# Reading a nanobody interface on a bacterial monooxygenase

The target is an antibiotic biosynthesis monooxygenase from Methylobacterium, or possibly one domain of it: MTRQPASPSDRASAAGAHRGPTHGLVVTLEAKNGQQEQVAQTLHAAFTTAIREGGTVTWYAYRISETRFGIFDTFFDEDARKSHLDGEVGRLLSRIGEEILVGPPDFRAISILASKI

The starting binder is a nanobody (VHH) of 124 residues: QVQLQESGGGLVQPGGSLRLSCAASGFTLRSYGMSWVRQAPGEGREWVSGISGQLGDTDYADSVKGRFTIARDNVKNTLYLLMDSLKSDDTAVYYCAKRPGPGVRRSLDSFDSWGQGTQVTVSS

Backbone model:
Amino acid sequence: MTRQPASPSDRASAAGAHRGPTHGLVVTLEAKNGQQEQVAQTLHAAFTTAIREGGTVTWYAYRISETRFGIFDTFFDEDARKSHLDGEVGRLLSRIGEEILVGPPDFRAISILASKI
Amino acid sequence: QVQLQESGGGLVQPGGSLRLSCAASGFTLRSYGMSWVRQAPGEGREWVSGISGQLGDTDYADSVKGRFTIARDNVKNTLYLLMDSLKSDDTAVYYCAKRPGPGVRRSLDSFDSWGQGTQVTVSS
Repeated sequence: MTRQPASPSDRASAAGAHRGPTHGLVVTLEAKNGQQEQVAQTLHAAFTTAIREGGTVTWYAYRISETRFGIFDTFFDEDARKSHLDGEVGRLLSRIGEEILVGPPDFRAISILASKI
Repeated sequence: QVQLQESGGGLVQPGGSLRLSCAASGFTLRSYGMSWVRQAPGEGREWVSGISGQLGDTDYADSVKGRFTIARDNVKNTLYLLMDSLKSDDTAVYYCAKRPGPGVRRSLDSFDSWGQGTQVTVSS
């Protein structure tokens, strides 16, 4: 066996890391008037939990407008997405939905057609 | 303050149908994963069906798939189990149970609230 650069076939064989995630979740949150900074702080704090989830490939929390926020996160399969929803971030979202949002967060499951990370 | 109250149980013949209800108060039903769990006489609890929060994904134990339907009415804040083609093996106390977040899975773990149960008896 000789040491040589990885062939295209070898990189394709390990392509799980190169193909990107296939499943995603889009969440929209509407803060109650006067609660928008608390929502922003909560989403910022959720970062430390999200980065520790091995099944969550990417996770973005963002502000759309003064009172509207979103989360976009991605996964390699449906089981990872289900585990994320059953995890600590999912529980946090349900709690703030009761306390500081106009109503429950809007969740949309998506299939990812293409990605660049 | 979180409360779950089941109703709609009763005595029914094999092949019959029932609709169970679970009235929820103190929380917004569609924010959480919800399940039906049953306990037959002398047996442990068995997960029957679940529905995820906002997404509304449903799942069923193999023993009830195709015969039972989980549903919810978010206006009435009520969870349902529509049971068709009932068998004697379906005789049990049926509970609704709430998870602390929107996810659902086929396990009895991590429910934070339970109802008192409603009896379903299937006999001729």

Residues are numbered sequentially along each chain, without an antibody numbering scheme. The site combines a helical region of the target, from D79 to E98, with a loop at P104 and P105 and a strand from D106 to A109. The binder's CDR1 lies against target S94 and E98, CDR2 meets the strand, and CDR3 covers the stretch from target L85 to R91 while reaching toward target F107.

All structures and binding effects here come from computation, not experiment. Each candidate is made from the best design so far, the incumbent, and compared with it. Only mutations that improve on the incumbent are carried forward.

## The target strand and its surroundings

With L55Q, the predicted association of the binder with the target deteriorates. In CDR2, L55 rests against target F107, R108 and A109, whereas the glutamine candidate has no reliable bound arrangement. A polar amide probably suits this patch less well than leucine's hydrocarbon branch. The starting design remains the incumbent.

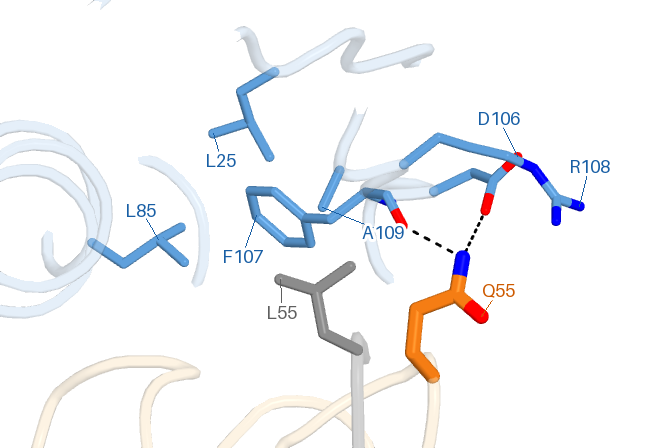
Binder L55Q near target F107, R108 and A109, with the old side chain gray, the new one orange and target residues blue. The close-ups each come from a single predicted structure, whose polar contacts are dashed; some don't hold up in repeat predictions, and the text doesn't count them.

The binder is next changed by Q54V, with no net effect on predicted binding. Q54 hydrogen-bonds to target D106 and leans on target F107. Valine cannot make that bond but lies against both residues, so packing may compensate. A tie is not enough for the mutation to be kept.

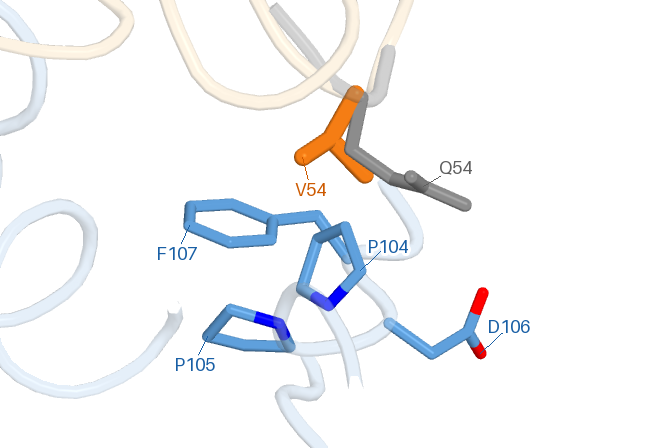
Binder Q54V beside target P104, P105, D106 and F107.

The pair S31N and P102V is flagged for a predicted loss of affinity. In CDR1, N31 keeps serine's backbone hydrogen bond to target S94, adds a bond to target E98 and touches target P104. In CDR3, V102 exchanges proline's packing against target G90 and F107 for contact with target L85 and a backbone bond to target S94. Elsewhere, binder Q54 reaches target P105, and binder R99 loses its salt bridge to target D86. The CDR3 losses may outweigh the new contacts, but the pair does not separate the two mutations, and it is dropped.

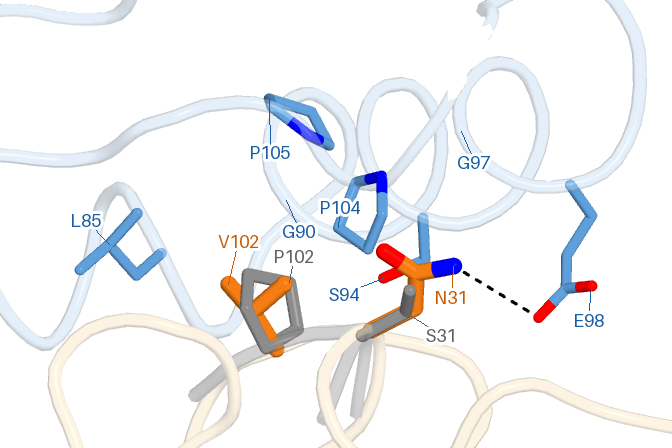
Binder S31N and P102V among target L85, G90, S94, E98 and P104.

For R30I, the computed consequence for complex formation is a gain. R30, in CDR1, only grazes target P104, while isoleucine settles against it. A compact nonpolar branch plausibly fits a proline ring better than a long, charged chain does. Binder Q54 also gains a hydrogen bond to the backbone of target F107. This candidate becomes the incumbent.

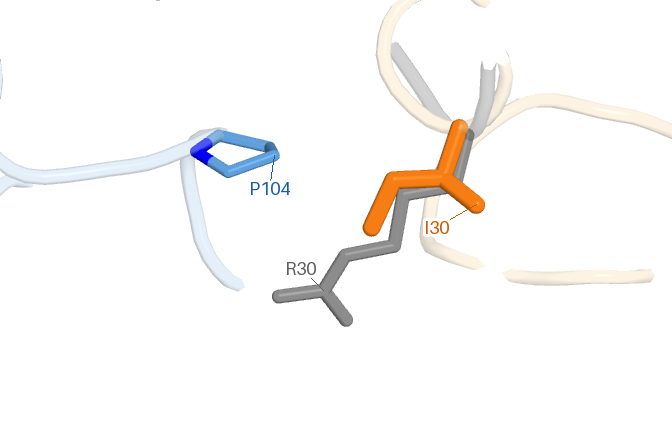
Binder R30I beside target P104.

The thing to know about L55D is that it greatly weakens the modelled interaction. Leucine's fit against target F107, R108 and A109 gives way to a complex too uncertain to interpret. Burying a carboxylate is costly because it must shed water, and together with L55Q this suggests a need for a nonpolar side chain. L55 stays.

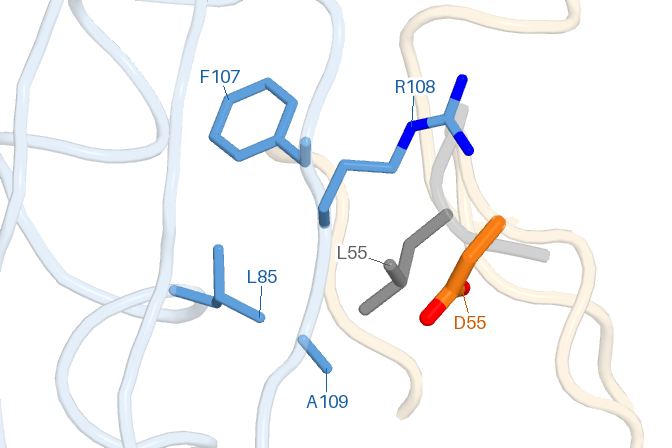
Binder L55D with target L85, F107, R108 and A109.

## The helical face from G90 to E98

With G101L, predicted association falls sharply. G101, in CDR3, makes only glancing contact with target G90, R91 and S94, and the leucine candidate cannot be placed dependably. Light contact need not mean spare room: glycine may allow a close approach, or a backbone turn that leucine resists. The incumbent stands.

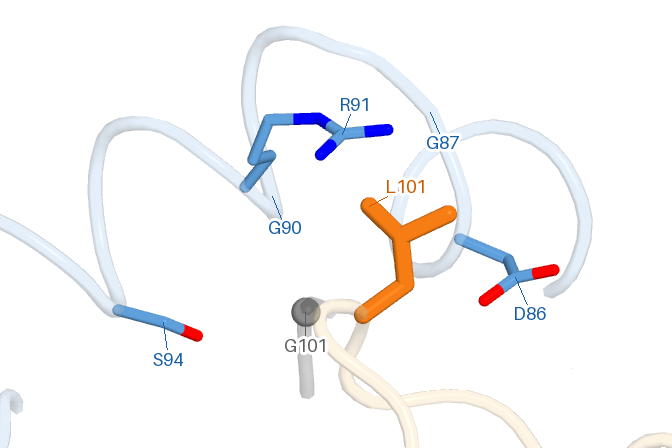
Binder G101L near target D86, G87, G90, R91 and S94.

The binder is changed by Y32L, and what follows is a large predicted impairment. The tyrosine ring in CDR1 lies across target S94 and E98, but with leucine no convincing complex emerges. Hydrophobicity alone seems insufficient, perhaps because leucine lacks the ring's reach and flat face. Y32 is retained.

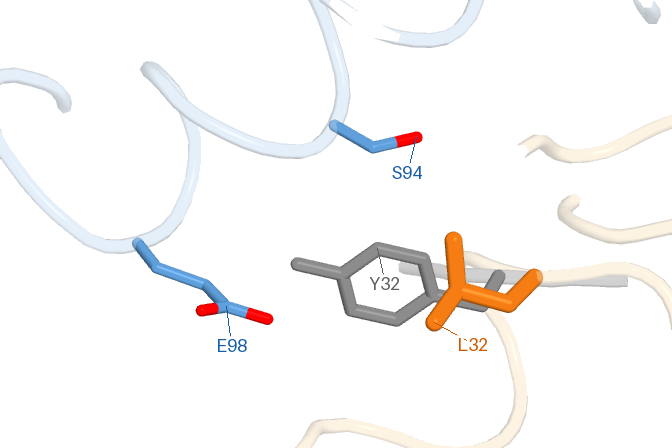
Binder Y32L with target S94 and E98.

S31G registers as roughly neutral for predicted affinity. The hydrogen bond to target S94 comes from the binder's backbone, so glycine preserves it, which likely explains the tolerance. Binder T28 loses a hydrogen bond to target E98 at little apparent cost. The mutation is not adopted.

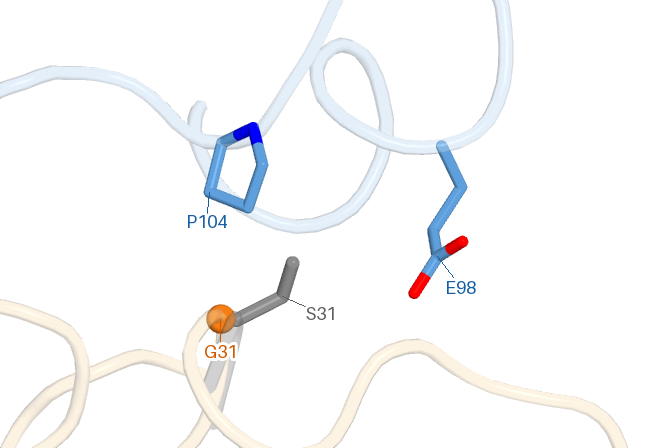
Binder S31G near target E98 and P104.

## Around target F107

For P102T, the computed consequence is a large loss in complex formation. Binder P102 touches both G90 on the target's helical face and F107 on its strand, while the threonine candidate has no well-defined placement. Proline supplies a nonpolar ring and restricts the backbone, and either property could matter. The incumbent keeps it.

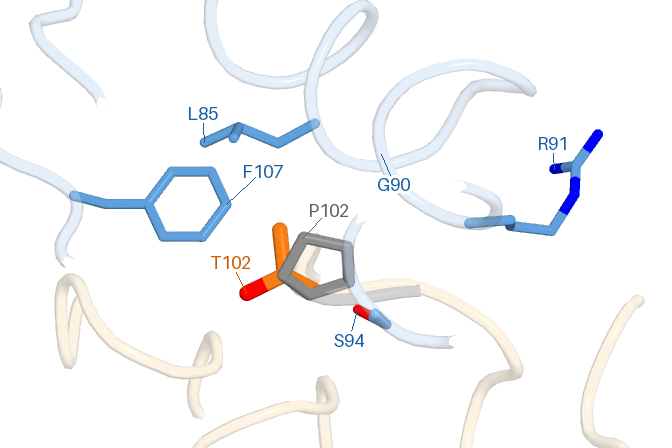
Binder P102T among target L85, G90, R91, S94 and F107.

The point about Q54G is that it leaves the predicted interaction about where it was. Glutamine contacts target D106 and hydrogen-bonds to it and to the backbone of target F107; glycine merely brushes F107. Binder L55 gains contact with target L25, binder P102 loses target F107, and binder D57 approaches the like-charged target E78. As with valine, the tie suggests that glutamine's bonds bring little net benefit, perhaps because water can replace them. The incumbent is unchanged.

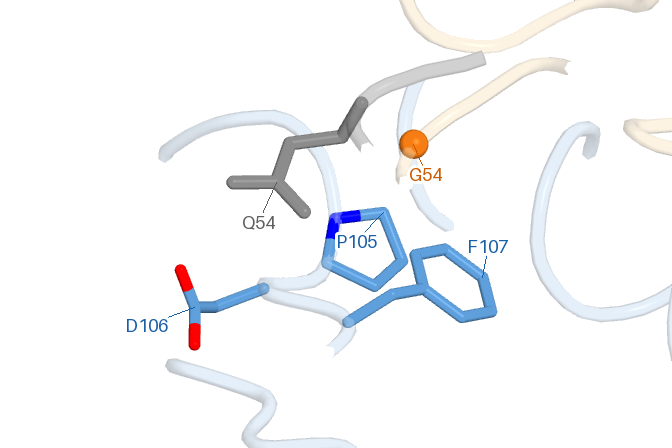
Binder Q54G beside target P105, D106 and F107.

With P102W, modelled association deteriorates severely. No trustworthy arrangement replaces proline's fit against target G90 and F107. Tryptophan may be too bulky, but the much smaller threonine also fares badly, so proline's particular shape or rigidity is the better inference. The candidate is set aside.

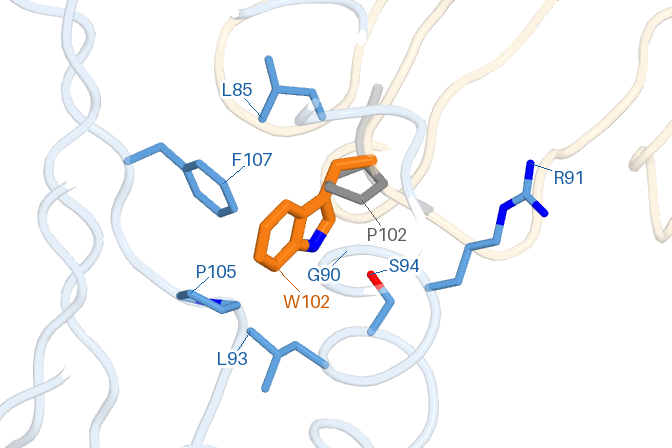
Binder P102W among target L85, G90, L93, S94 and F107.

## CDR3 at target L85 and D86, and neighbouring CDR2

The binder is changed by G103D and R105P together, and predicted binding is heavily impaired. In the incumbent, G103 makes a backbone-to-backbone hydrogen bond with target L85, while R105 bonds to target S83 and rests on target D86. The candidate yields no credible complex. Aspartate could repel target D86, and proline could distort the loop, but their shares of the loss are unknown. Neither is kept.

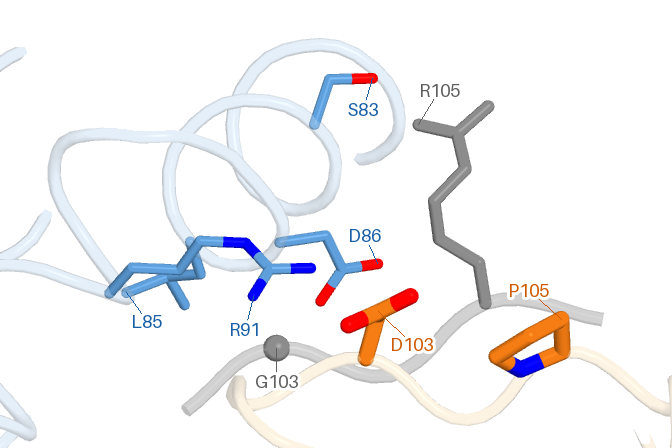
Binder G103D and R105P near target S83, L85, D86 and R91.

Q54R with L55G is flagged for a large predicted loss of affinity. These CDR2 positions hold the target strand from D106 to A109, and after mutation the binder's placement is uncertain. Earlier candidates make the missing leucine the likelier cause, although arginine at binder position 54 is not tested alone. The incumbent stays.

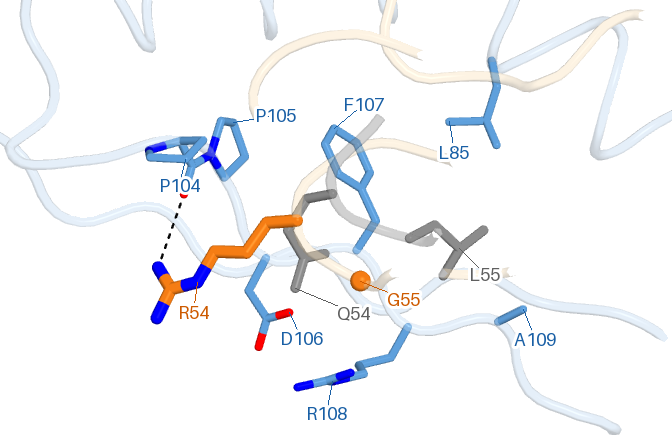
Binder Q54R and L55G along target D106, F107, R108 and A109.

For G103K, the expected consequence for complex formation is a steep loss. Glycine's backbone bonds to that of target L85, whereas the lysine candidate has no dependable bound structure. Lysine has the same backbone bonding groups, so the difficulty may be room, loop geometry or charge. G103 remains.

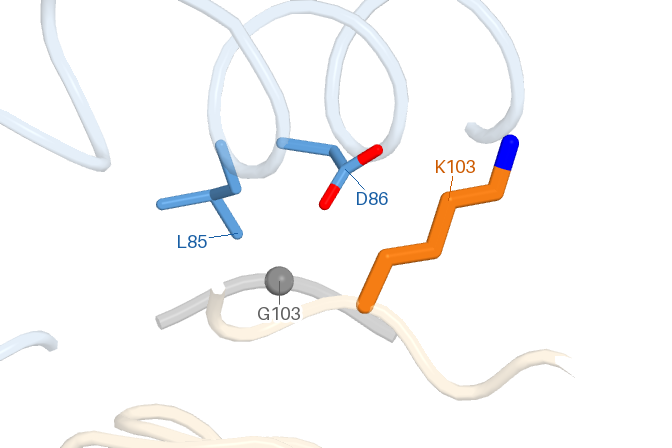
Binder G103K beside target L85 and D86.

What matters about R99N is that it weakens the predicted interaction. Arginine forms a salt bridge with target D86, while the shorter, neutral asparagine finds no lasting partner. Like charges also draw together, binder D57 with target E78 and binder R105 with target R91, and binder T28 loses a bond to target E98. Arginine's reach and charge appear useful here, and R99 is kept.

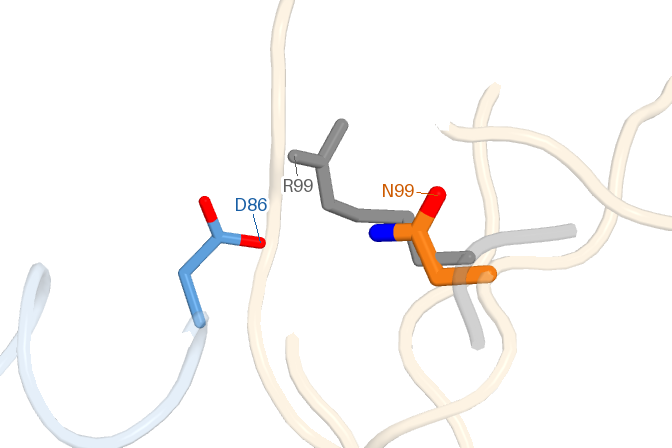
Binder R99N with target D86.

## The acidic residues D86 and E98 of the target

With S31N and P100H together, predicted association improves. N31 retains the backbone bond to target S94, adds a hydrogen bond to target E98, and nestles against target G97 and P104. H100 preserves proline's contact with target R91 and bonds to the backbone of target D86, as proline, lacking a donor, cannot. Binder R105 now touches target K82, and binder S110 bonds to target D86.

Since S31N appears in both a losing and a winning pair, its partner seems to matter, but neither mutation can be credited alone. Both join R30I in the incumbent.

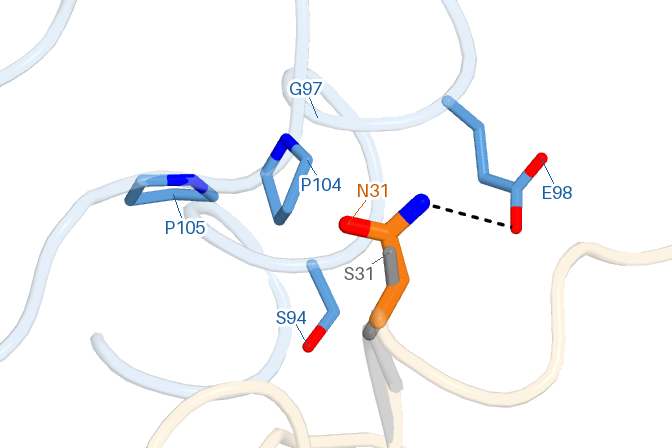
Binder S31N among target S94, G97, E98, P104 and P105.

The binder is changed by S110N, and what follows is enhanced predicted binding. S110, in CDR3, hydrogen-bonds to target D86, and asparagine engages both the side chain and the backbone of that residue. Its longer reach and amide group plausibly make this possible. Meanwhile, binder R105 gives up its salt bridge to target D86 and gains a bond to target S83. S110N is carried forward.

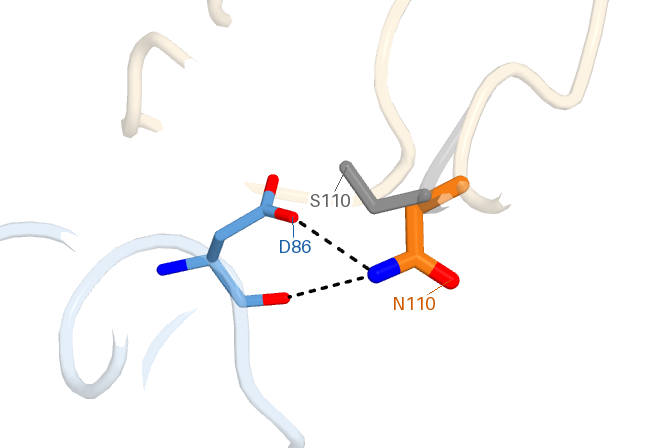
Binder S110N beside target D86.

Y32A is flagged for a large drop in predicted affinity. Where tyrosine covers target S94 and E98, alanine scarcely reaches S94. Other loops shift too: binder Q54 loses its bonds to target D106 and F107, binder H100 loses its bond to target D86, and binder D57 nears the like-charged target E78. New packing of binder Q54 on target F107 and binder L55 on target A109 does not compensate. Taken with Y32L, this suggests that the ring helps seat the whole binder. The mutation is rejected.

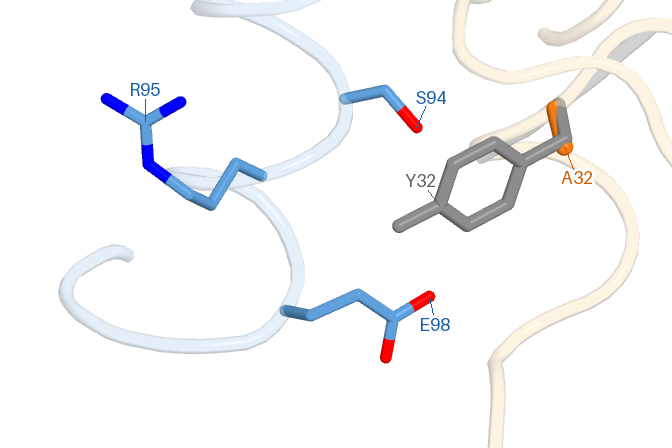
Binder Y32A near target S94, R95 and E98.

## The interface as a whole

The best design carries R30I, S31N, P100H and S110N. It is predicted to bind far better than the start, and its interface is modelled with confidence.

Its sequence is: QVQLQESGGGLVQPGGSLRLSCAASGFTLINYGMSWVRQAPGEGREWVSGISGQLGDTDYADSVKGRFTIARDNVKNTLYLLMDSLKSDDTAVYYCAKRHGPGVRRSLDNFDSWGQGTQVTVSS

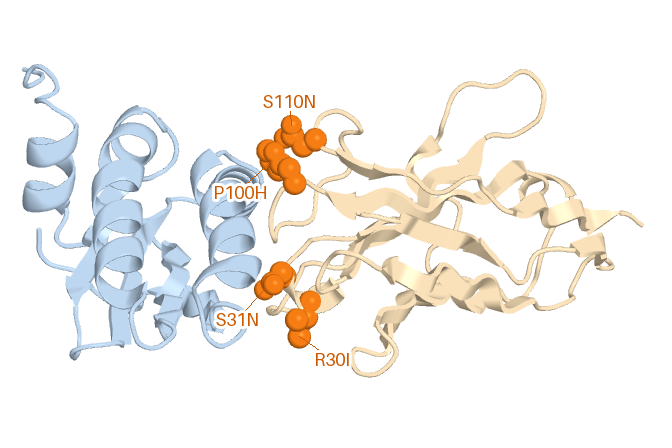
The whole final complex, with the target pale blue, the binder pale orange and side chains that differ from the start as orange spheres.

The predictions favor a binder that surrounds target D86 with complementary groups: a long, positive side chain at binder position 99 and hydrogen-bond donors such as H100 and N110, with R105 lying along target K82, S83 and D86. In CDR1 they favor nonpolar I30 against target P104 and the ring of Y32 across target S94 and E98. Binder T28 and N31 also bond to target E98, although the support for N31 and H100 comes only as a pair.

At target F107, the predictions favor nonpolar packing from binder L55 and P102, while position 54 accepts glutamine, valine or glycine. They argue against polar or acidic replacements for binder L55, smaller aliphatic residues in place of Y32, removing the charge of R99, replacing P102, and putting large side chains where CDR3 has G101 and G103.